The binder, a nanobody, covered a surface of helices, loops and an exposed strand edge on an SCP2 domain-containing protein from Bacillaceae. All structures and outcomes given here were predicted by modelling and, although plausible, have not been checked by experiment.

Target sequence: MAIEEKLKTLVTKMNEDSSGLNGLQATYSFDITDEDHLEWGVKVSPEQVELSESLLEDADCLLRMNASNFEKLLDGTLNATSAFMMGKIKAKGDLTYALKLQNVLNNYR

Starting binder, numbered sequentially rather than by an antibody scheme: QVQLQESGGGLVQAGGSLRLSCAASGFTHRIFILGWYRQAPGKEREFVAAIDLDGTTDYADSVKGRFTISRDNAKNTVYLQMNSLKPEDTAVYYCAALGRRGGFNGLYWGQGTQVTVSS

Computed backbone of the complex, before any changes:
Amino acid sequence: MAIEEKLKTLVTKMNEDSSGLNGLQATYSFDITDEDHLEWGVKVSPEQVELSESLLEDADCLLRMNASNFEKLLDGTLNATSAFMMGKIKAKGDLTYALKLQNVLNNYR
Amino acid sequence: QVQLQESGGGLVQAGGSLRLSCAASGFTHRIFILGWYRQAPGKEREFVAAIDLDGTTDYADSVKGRFTISRDNAKNTVYLQMNSLKPEDTAVYYCAALGRRGGFNGLYWGQGTQVTVSS
């Protein structure tokens, strides 16, 4: 399954039932570092999620990783705690938002 | 100044146990992820275990079931309980903390504590 399709599917599920967002209010930028450099913006509010095909300016958290690790993150096969420690995921901004996002993703896998 | 101070290393016979501690000081923010790495002579530093603020853990396959990571958020201290130790566990063990470092988050490292497991 293409990464874009997996991401859109997760966003659709979140918008169909926002209870799993746990009241999260945050903006994220995903910077995928492979040759086909991909950028995604995700704006999370307590009741909806908005997806953009570009980085959000001044996002609360910028997450940088390669495509393989991003797919694993979306599939729930990457432990984000160890991934951060091993440098598989890099973050700029407040890591609190990154940890909250991990918990939210677990609600929609 | 940010400091990570390991303790609890030493010499132990195979099959024995050790408990490592690492106290973190000088951080101006919460330490979101704490962990342990190790480096044996002539080998690359390798991941051992990590734990986040919510208690989520991960372990290297080689230590699963034998090692347990825990943290005391009030003391900013991380622990590694090492049971059923093998000679292959002989290494310098490094405490690591994930925190802000320039633009992107990065690791802060302790100075390391030697663990030697005799056969």
């Amino acid at each position: 399954m293409a990464i874009e399709e997996k991401l859109k599917t997760l966003v659709t599920k979140m918008n169909e039932d926002s209870s799993g967002l746990n009241g999260l209010q945050a903006t994220y930028s995903f910077d995928i570092t492979d040759e086909d450099h991909l950028e995604w913006g995700v704006k999370v509010s307590p009741e909806q999620v908005e997806l953009s095909e570009s980085l959000l300016e001044d996002a609360d958290c910028l997450l940088r990783m390669n495509a393989s690790n991003f797919e694993k993150l979306l599939d729930g096969t990457l432990n984000a705690t160890s991934a951060f420690m091993m440098g598989k995921i890099k973050a700029k901004g407040d890591l609190t938002y990154a940890l909250k996002l991990q918990n939210v993703l677990n609600n929609y896998r | 100044q940010v400091q990570l101070q390991e303790s609890g290393g030493g010499l132990v016979q195979a099959g024995g146990s050790l408990r490592l501690s690492c106290a973190a000081s000088g951080f101006t923010h919460r330490i979101f992820i704490l962990g342990w790495y190790r480096q044996a002579p002539g080998k690359e530093r390798e991941f051992v275990a990590a734990i986040d603020l919510d208690g989520t853990t991960d372990y290297a396959d080689s230590v699963k079931g034998r090692f347990t990571i825990s943290r005391d958020n009030a003391k900013n201290t991380v622990y590694l309980q090492m049971n059923s130790l093998k000679p292959e566990d002989t290494a310098v063990y490094y405490c690591a903390a994930l925190g802000r470092r320039g633009g992107f988050n990065g690791l802060y490292w302790g100075q390391g504590t030697q663990v030697t497991v005799s056969s």

The target's Phe84, Met85, Met86, Leu95 and Leu99 formed a hydrophobic patch, bordered by polar Asn79, Thr81 and Ser82. Nearby, the binder's CDR3 loop lay along the target strand running from Lys90 to Lys92.

## Mutant 1

Predicted affinity fell sharply on changing the binder's glycine 35 to isoleucine, aspartate 52 to valine and aspartate 54 to threonine. The aspartates had hydrogen-bonded to target Thr81 and Asn103, respectively, and Gly35 had grazed target Met85. Lost bonds or crowding may have contributed, but the mutant could not be placed reliably. The starting binder remained the working design.

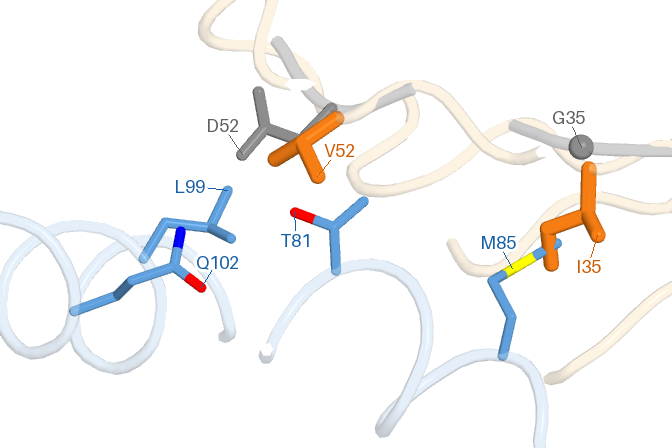
Aspartate 52 to valine and glycine 35 to isoleucine, overlaid on the earlier pose, with old side chains gray, new ones orange, and target Thr81, Met85, Leu99 and Gln102 blue. These views use one predicted model apiece and draw its polar contacts as dashes; only those that persist from model to model count as bonds in the text.

## Mutant 2

Changing aspartate 54 to phenylalanine and phenylalanine 104 to tryptophan was expected to reduce affinity, and the pair was dropped. Position 54 traded its hydrogen bond to target Asn103 for contact with Leu99. Trp104 kept the old ring's neighbours and added a backbone hydrogen bond with target Ala91. These contacts did not clearly explain the decline.

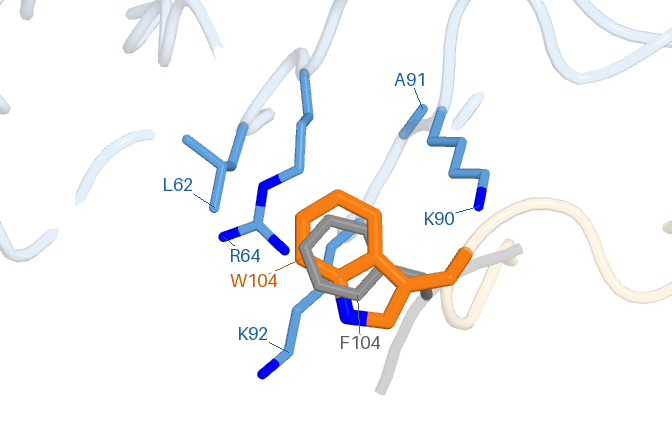
Phenylalanine 104 to tryptophan beside target Leu62, Arg64 and Lys90 to Lys92.

## Mutant 3

With phenylalanine 32 to tyrosine, phenylalanine 104 to tryptophan and asparagine 105 to serine, predicted affinity rose, giving a new working design. Trp104 lay against target Leu62, Arg64 and Lys90 to Lys92, perhaps covering their aliphatic portions more fully than phenylalanine had. Ser105 lost a bond to target Gly93 but reached Phe84, while Tyr32 lost contact with target Leu99. No substitution could be credited alone.

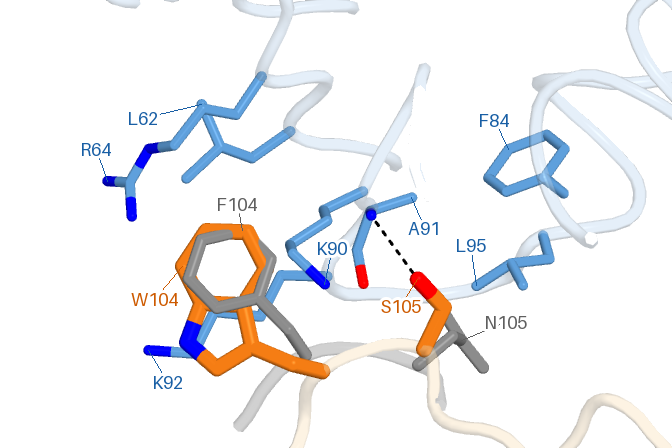
Phenylalanine 104 to tryptophan and asparagine 105 to serine, with target Leu62, Arg64, Phe84, Lys90 to Lys92 and Leu95.

## Mutant 4

Leucine 34 to isoleucine, aspartate 52 to lysine and leucine 98 to tryptophan left predicted affinity about level and were not kept. Trp98 hydrogen-bonded to the backbone of target Phe84 and extended to Met85 and Leu95. This may have offset losses, including the bond from position 52 to target Thr81. Ile34 made no lasting contact.

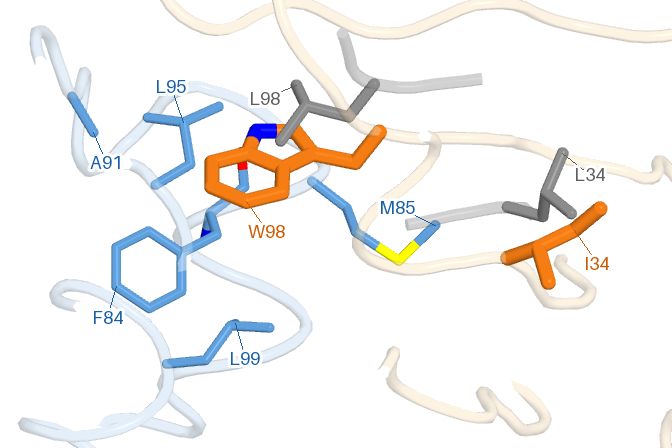
Leucine 98 to tryptophan and leucine 34 to isoleucine, with target Phe84, Met85 and Leu95.

## Mutant 5

Aspartate 54 to phenylalanine and serine 105 to tryptophan were expected to enhance affinity, and both entered the working design. Asp54 had by then no stable contact, so Phe54 reached target Leu99 without sacrificing a bond. Trp105 retained backbone pairing with target Ala91, touched Lys92 and bonded to Gly93. The binder's Tyr32 also gained hydrogen bonds to target Asp94 and Thr96, so the benefit may have been shared.

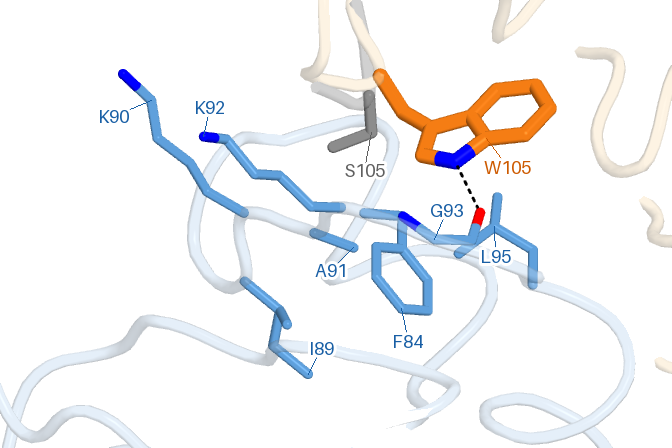
Serine 105 to tryptophan among target Phe84, Ile89 to Gly93 and Leu95.

## Mutant 6

After alanine 50 to aspartate and tryptophan 104 to glutamate, predicted affinity fell steeply, and neither was retained. No dependable pose emerged. Ala50 had sat close to target Met85, where a charge might be costly to bury, and glutamate removed the ring that had covered the target strands.

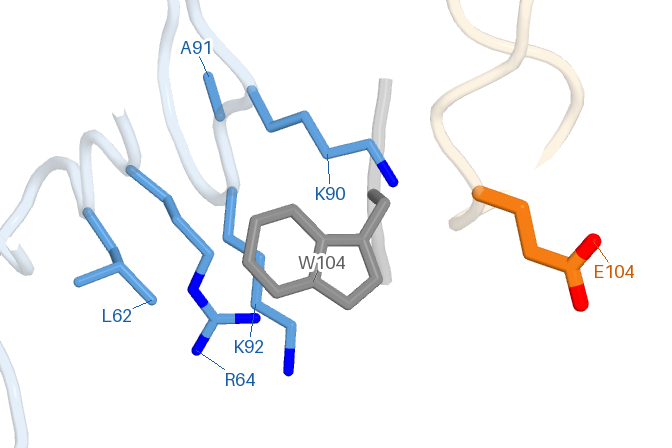
Tryptophan 104 to glutamate, overlaid on the earlier pose beside target Leu62, Arg64 and Lys90 to Lys92.

## Mutant 7

Aspartate 58 to asparagine with leucine 98 to isoleucine was expected to reduce affinity greatly and was discarded. Asn58 preserved the contacts with target Asn79 and Ser82, while Ile98 exchanged target Leu95 for Met85. The binder's Thr57 lost its backbone hydrogen bond to target Asn79. Such modest shifts did not readily explain so large a fall.

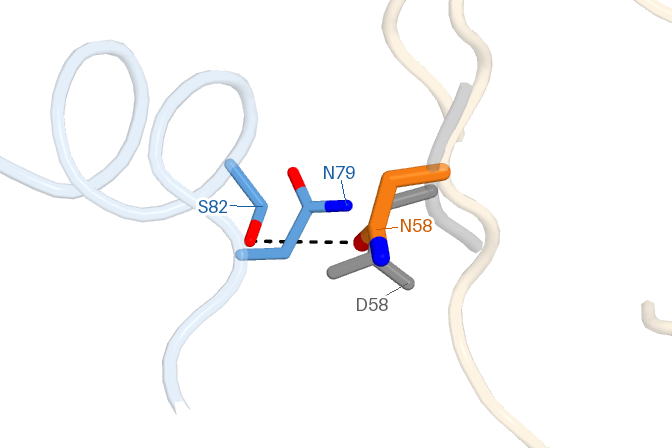
Aspartate 58 to asparagine beside target Asn79 and Ser82.

## Mutant 8

Predicted affinity fell far below that of the working design with glycine 35 to glutamate and arginine 100 to lysine, and both were rejected. The original residues had only brushed target Met85 and Gly93, respectively, and the mutant had no trustworthy pose. Together with the earlier isoleucine, this suggested little room at position 35, although neither substitution was tested alone.

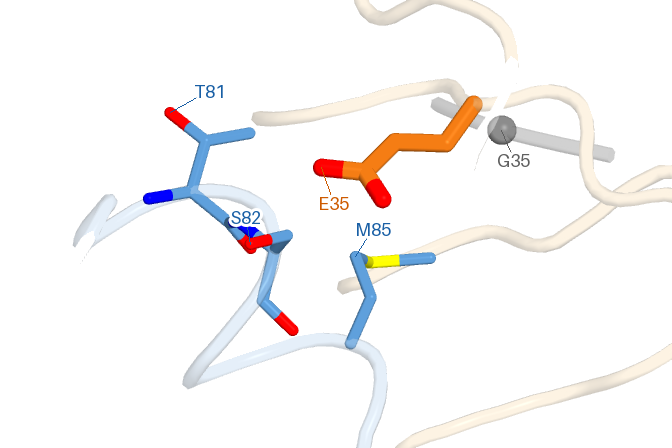
Glycine 35 to glutamate near target Thr81, Ser82 and Met85.

## Mutant 9

Threonine 56 to serine and leucine 107 to arginine made little difference to predicted affinity, so the working design stood. Ser56 gained a hydrogen bond to target Thr81, and Arg107 gained one to the backbone of target Met85. These bonds may only have repaid the cost of displacing water.

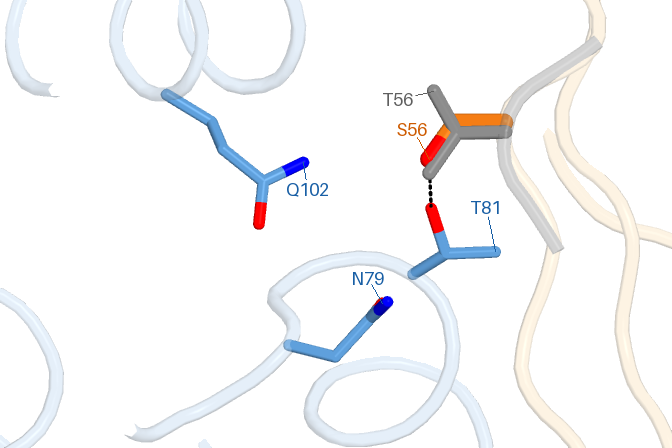
Threonine 56 to serine near target Asn79, Thr81 and Gln102.

## Mutant 10

Isoleucine 33 to valine, aspartate 52 to phenylalanine and tryptophan 104 to arginine were expected to reduce affinity severely and were dropped. The original residues had engaged the target's hydrophobic patch, Thr81 and strands, respectively. Disturbing all three sites might explain why no reliable placement was found.

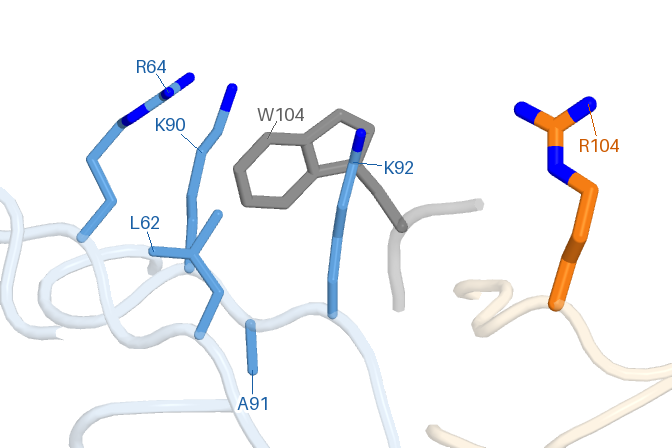
Tryptophan 104 to arginine, overlaid on the earlier pose beside target Leu62, Arg64 and Lys90 to Lys92.

## Mutant 11

With aspartate 52 to glycine, phenylalanine 54 to leucine and aspartate 58 to tyrosine, predicted affinity fell sharply, and the working design was unchanged. The aspartates' hydrogen bonds to target Thr81 and Ser82 disappeared, as did the contact between position 54 and target Leu99. Tyr58 reached target Met86, apparently too little compensation.

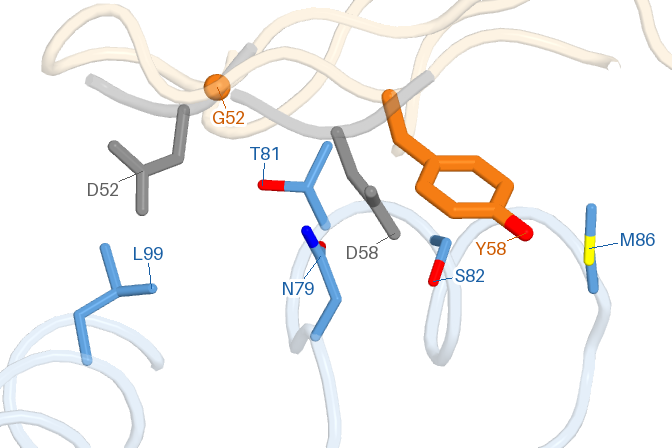
Aspartate 58 to tyrosine and aspartate 52 to glycine, with target Asn79, Thr81, Ser82, Met86 and Leu99.

## Mutant 12

Isoleucine 51 to tyrosine, tryptophan 105 to asparagine and leucine 107 to phenylalanine were expected to reduce affinity and were not adopted. Asn105 stayed paired with target Ala91 but gave up tryptophan's contacts with Lys92 and Leu95, a possible cause. Positions 51 and 107 kept their partners, while the binder's Tyr32 lost its bond to target Thr96.

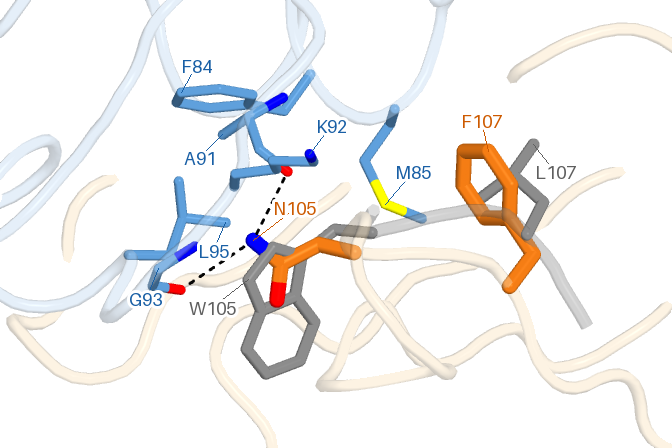
Tryptophan 105 to asparagine and leucine 107 to phenylalanine, with target Met85, Ala91 to Gly93 and Leu95.

## Mutant 13

Predicted affinity fell steeply with aspartate 52 to asparagine, aspartate 58 to leucine and tryptophan 104 to tyrosine, and none was kept. The pose was too uncertain to interpret, although leucine could not have supplied Asp58's side-chain hydrogen bond to target Ser82.

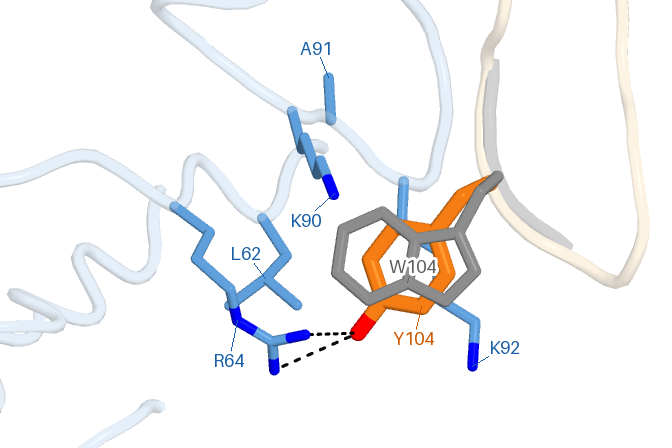
Tryptophan 104 to tyrosine beside target Leu62, Arg64 and Lys90 to Lys92.

## Mutant 14

On changing arginine 100 to leucine and tryptophan 105 to serine, predicted affinity rose, and this mutant became the working design. Arg100 had merely skimmed target Gly93, whereas Leu100 rested against target Leu95, plausibly extending the hydrophobic interface. Ser105 regained target Phe84 and stayed paired with Ala91. The binder's Tyr32 lost its hydrogen bonds to the target, which suggested that they were dispensable.

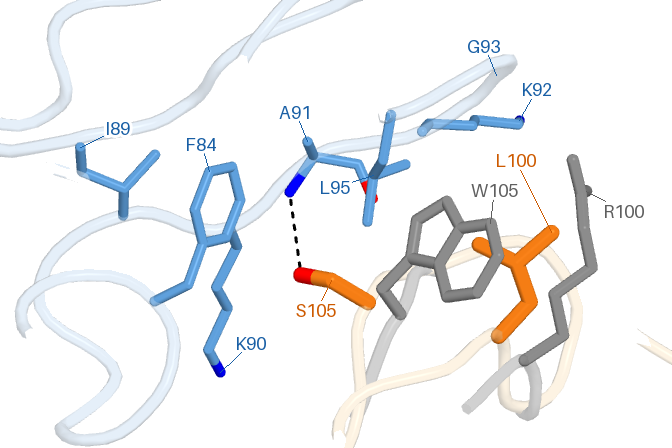
Tryptophan 105 to serine and arginine 100 to leucine, with target Phe84, Ile89 to Gly93 and Leu95.

## Mutant 15

Isoleucine 33 to serine with aspartate 58 to asparagine was expected to reduce affinity greatly and was rejected. Ile33 had nestled among target Thr81, Phe84, Met85 and Leu99, a surface that small, polar serine scarcely reached. Asn58 lost the hydrogen bond to target Ser82. Either loss could have mattered.

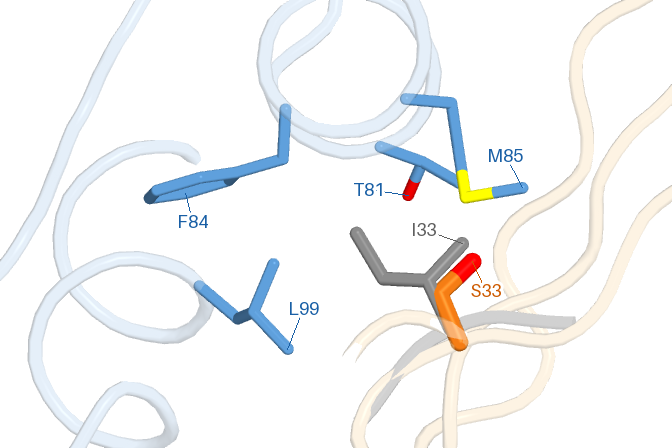
Isoleucine 33 to serine facing target Thr81, Phe84, Met85 and Leu99.

## Mutant 16

Predicted affinity held roughly steady with arginine 30 to proline and glycine 106 to tyrosine, which were not carried forward. Arg30 had only grazed target Thr96, and neither new residue made a persistent contact, consistent with peripheral roles.

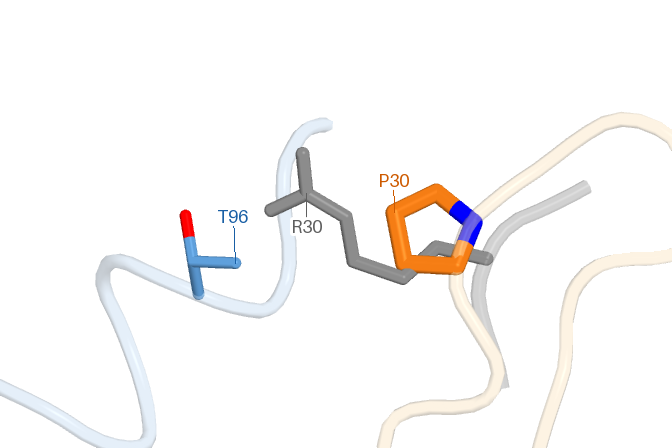
Arginine 30 to proline near target Thr96.

## Final design and target preferences

Mutant 14 was the best design, with predicted affinity far above that of the starting binder. It carried Tyr32, Phe54, Leu100, Trp104 and Ser105.

Final sequence: QVQLQESGGGLVQAGGSLRLSCAASGFTHRIYILGWYRQAPGKEREFVAAIDLFGTTDYADSVKGRFTISRDNAKNTVYLQMNSLKPEDTAVYYCAALGLRGGWSGLYWGQGTQVTVSS

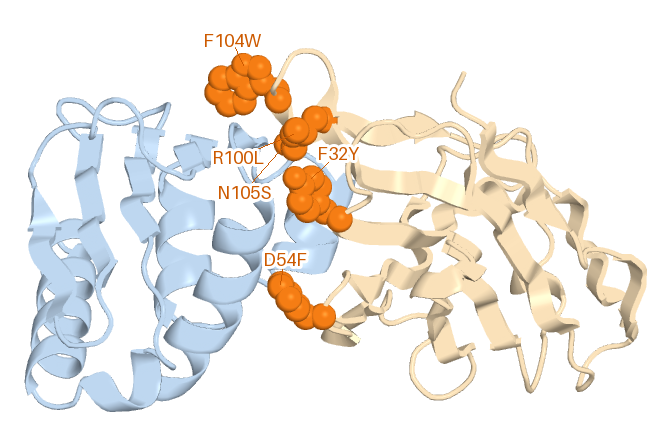
The final complex, with the target pale blue, the binder pale orange and side chains that differ from the start as orange spheres.

The predictions favoured nonpolar or aromatic cover over the target's hydrophobic patch, supplied by the binder's Tyr32, Ile33, Phe54, Leu98, Leu100 and Leu107 and by framework Tyr37 and Phe47. Along the target strand, they favoured tryptophan at binder position 104 and backbone pairing from position 105 to target Ala91, which asparagine, serine and tryptophan all supported. At the polar border, they favoured binder Asp52 and Asp58 as hydrogen-bond partners for target Thr81 and Ser82, although lysine at 52 was tolerated in one combination.

The predictions argued against shrinking the binder's Ile33, enlarging Gly35, replacing Asp58 or placing charge at positions 50 or 104. Each of these cautions was inferred from mutants carrying several substitutions.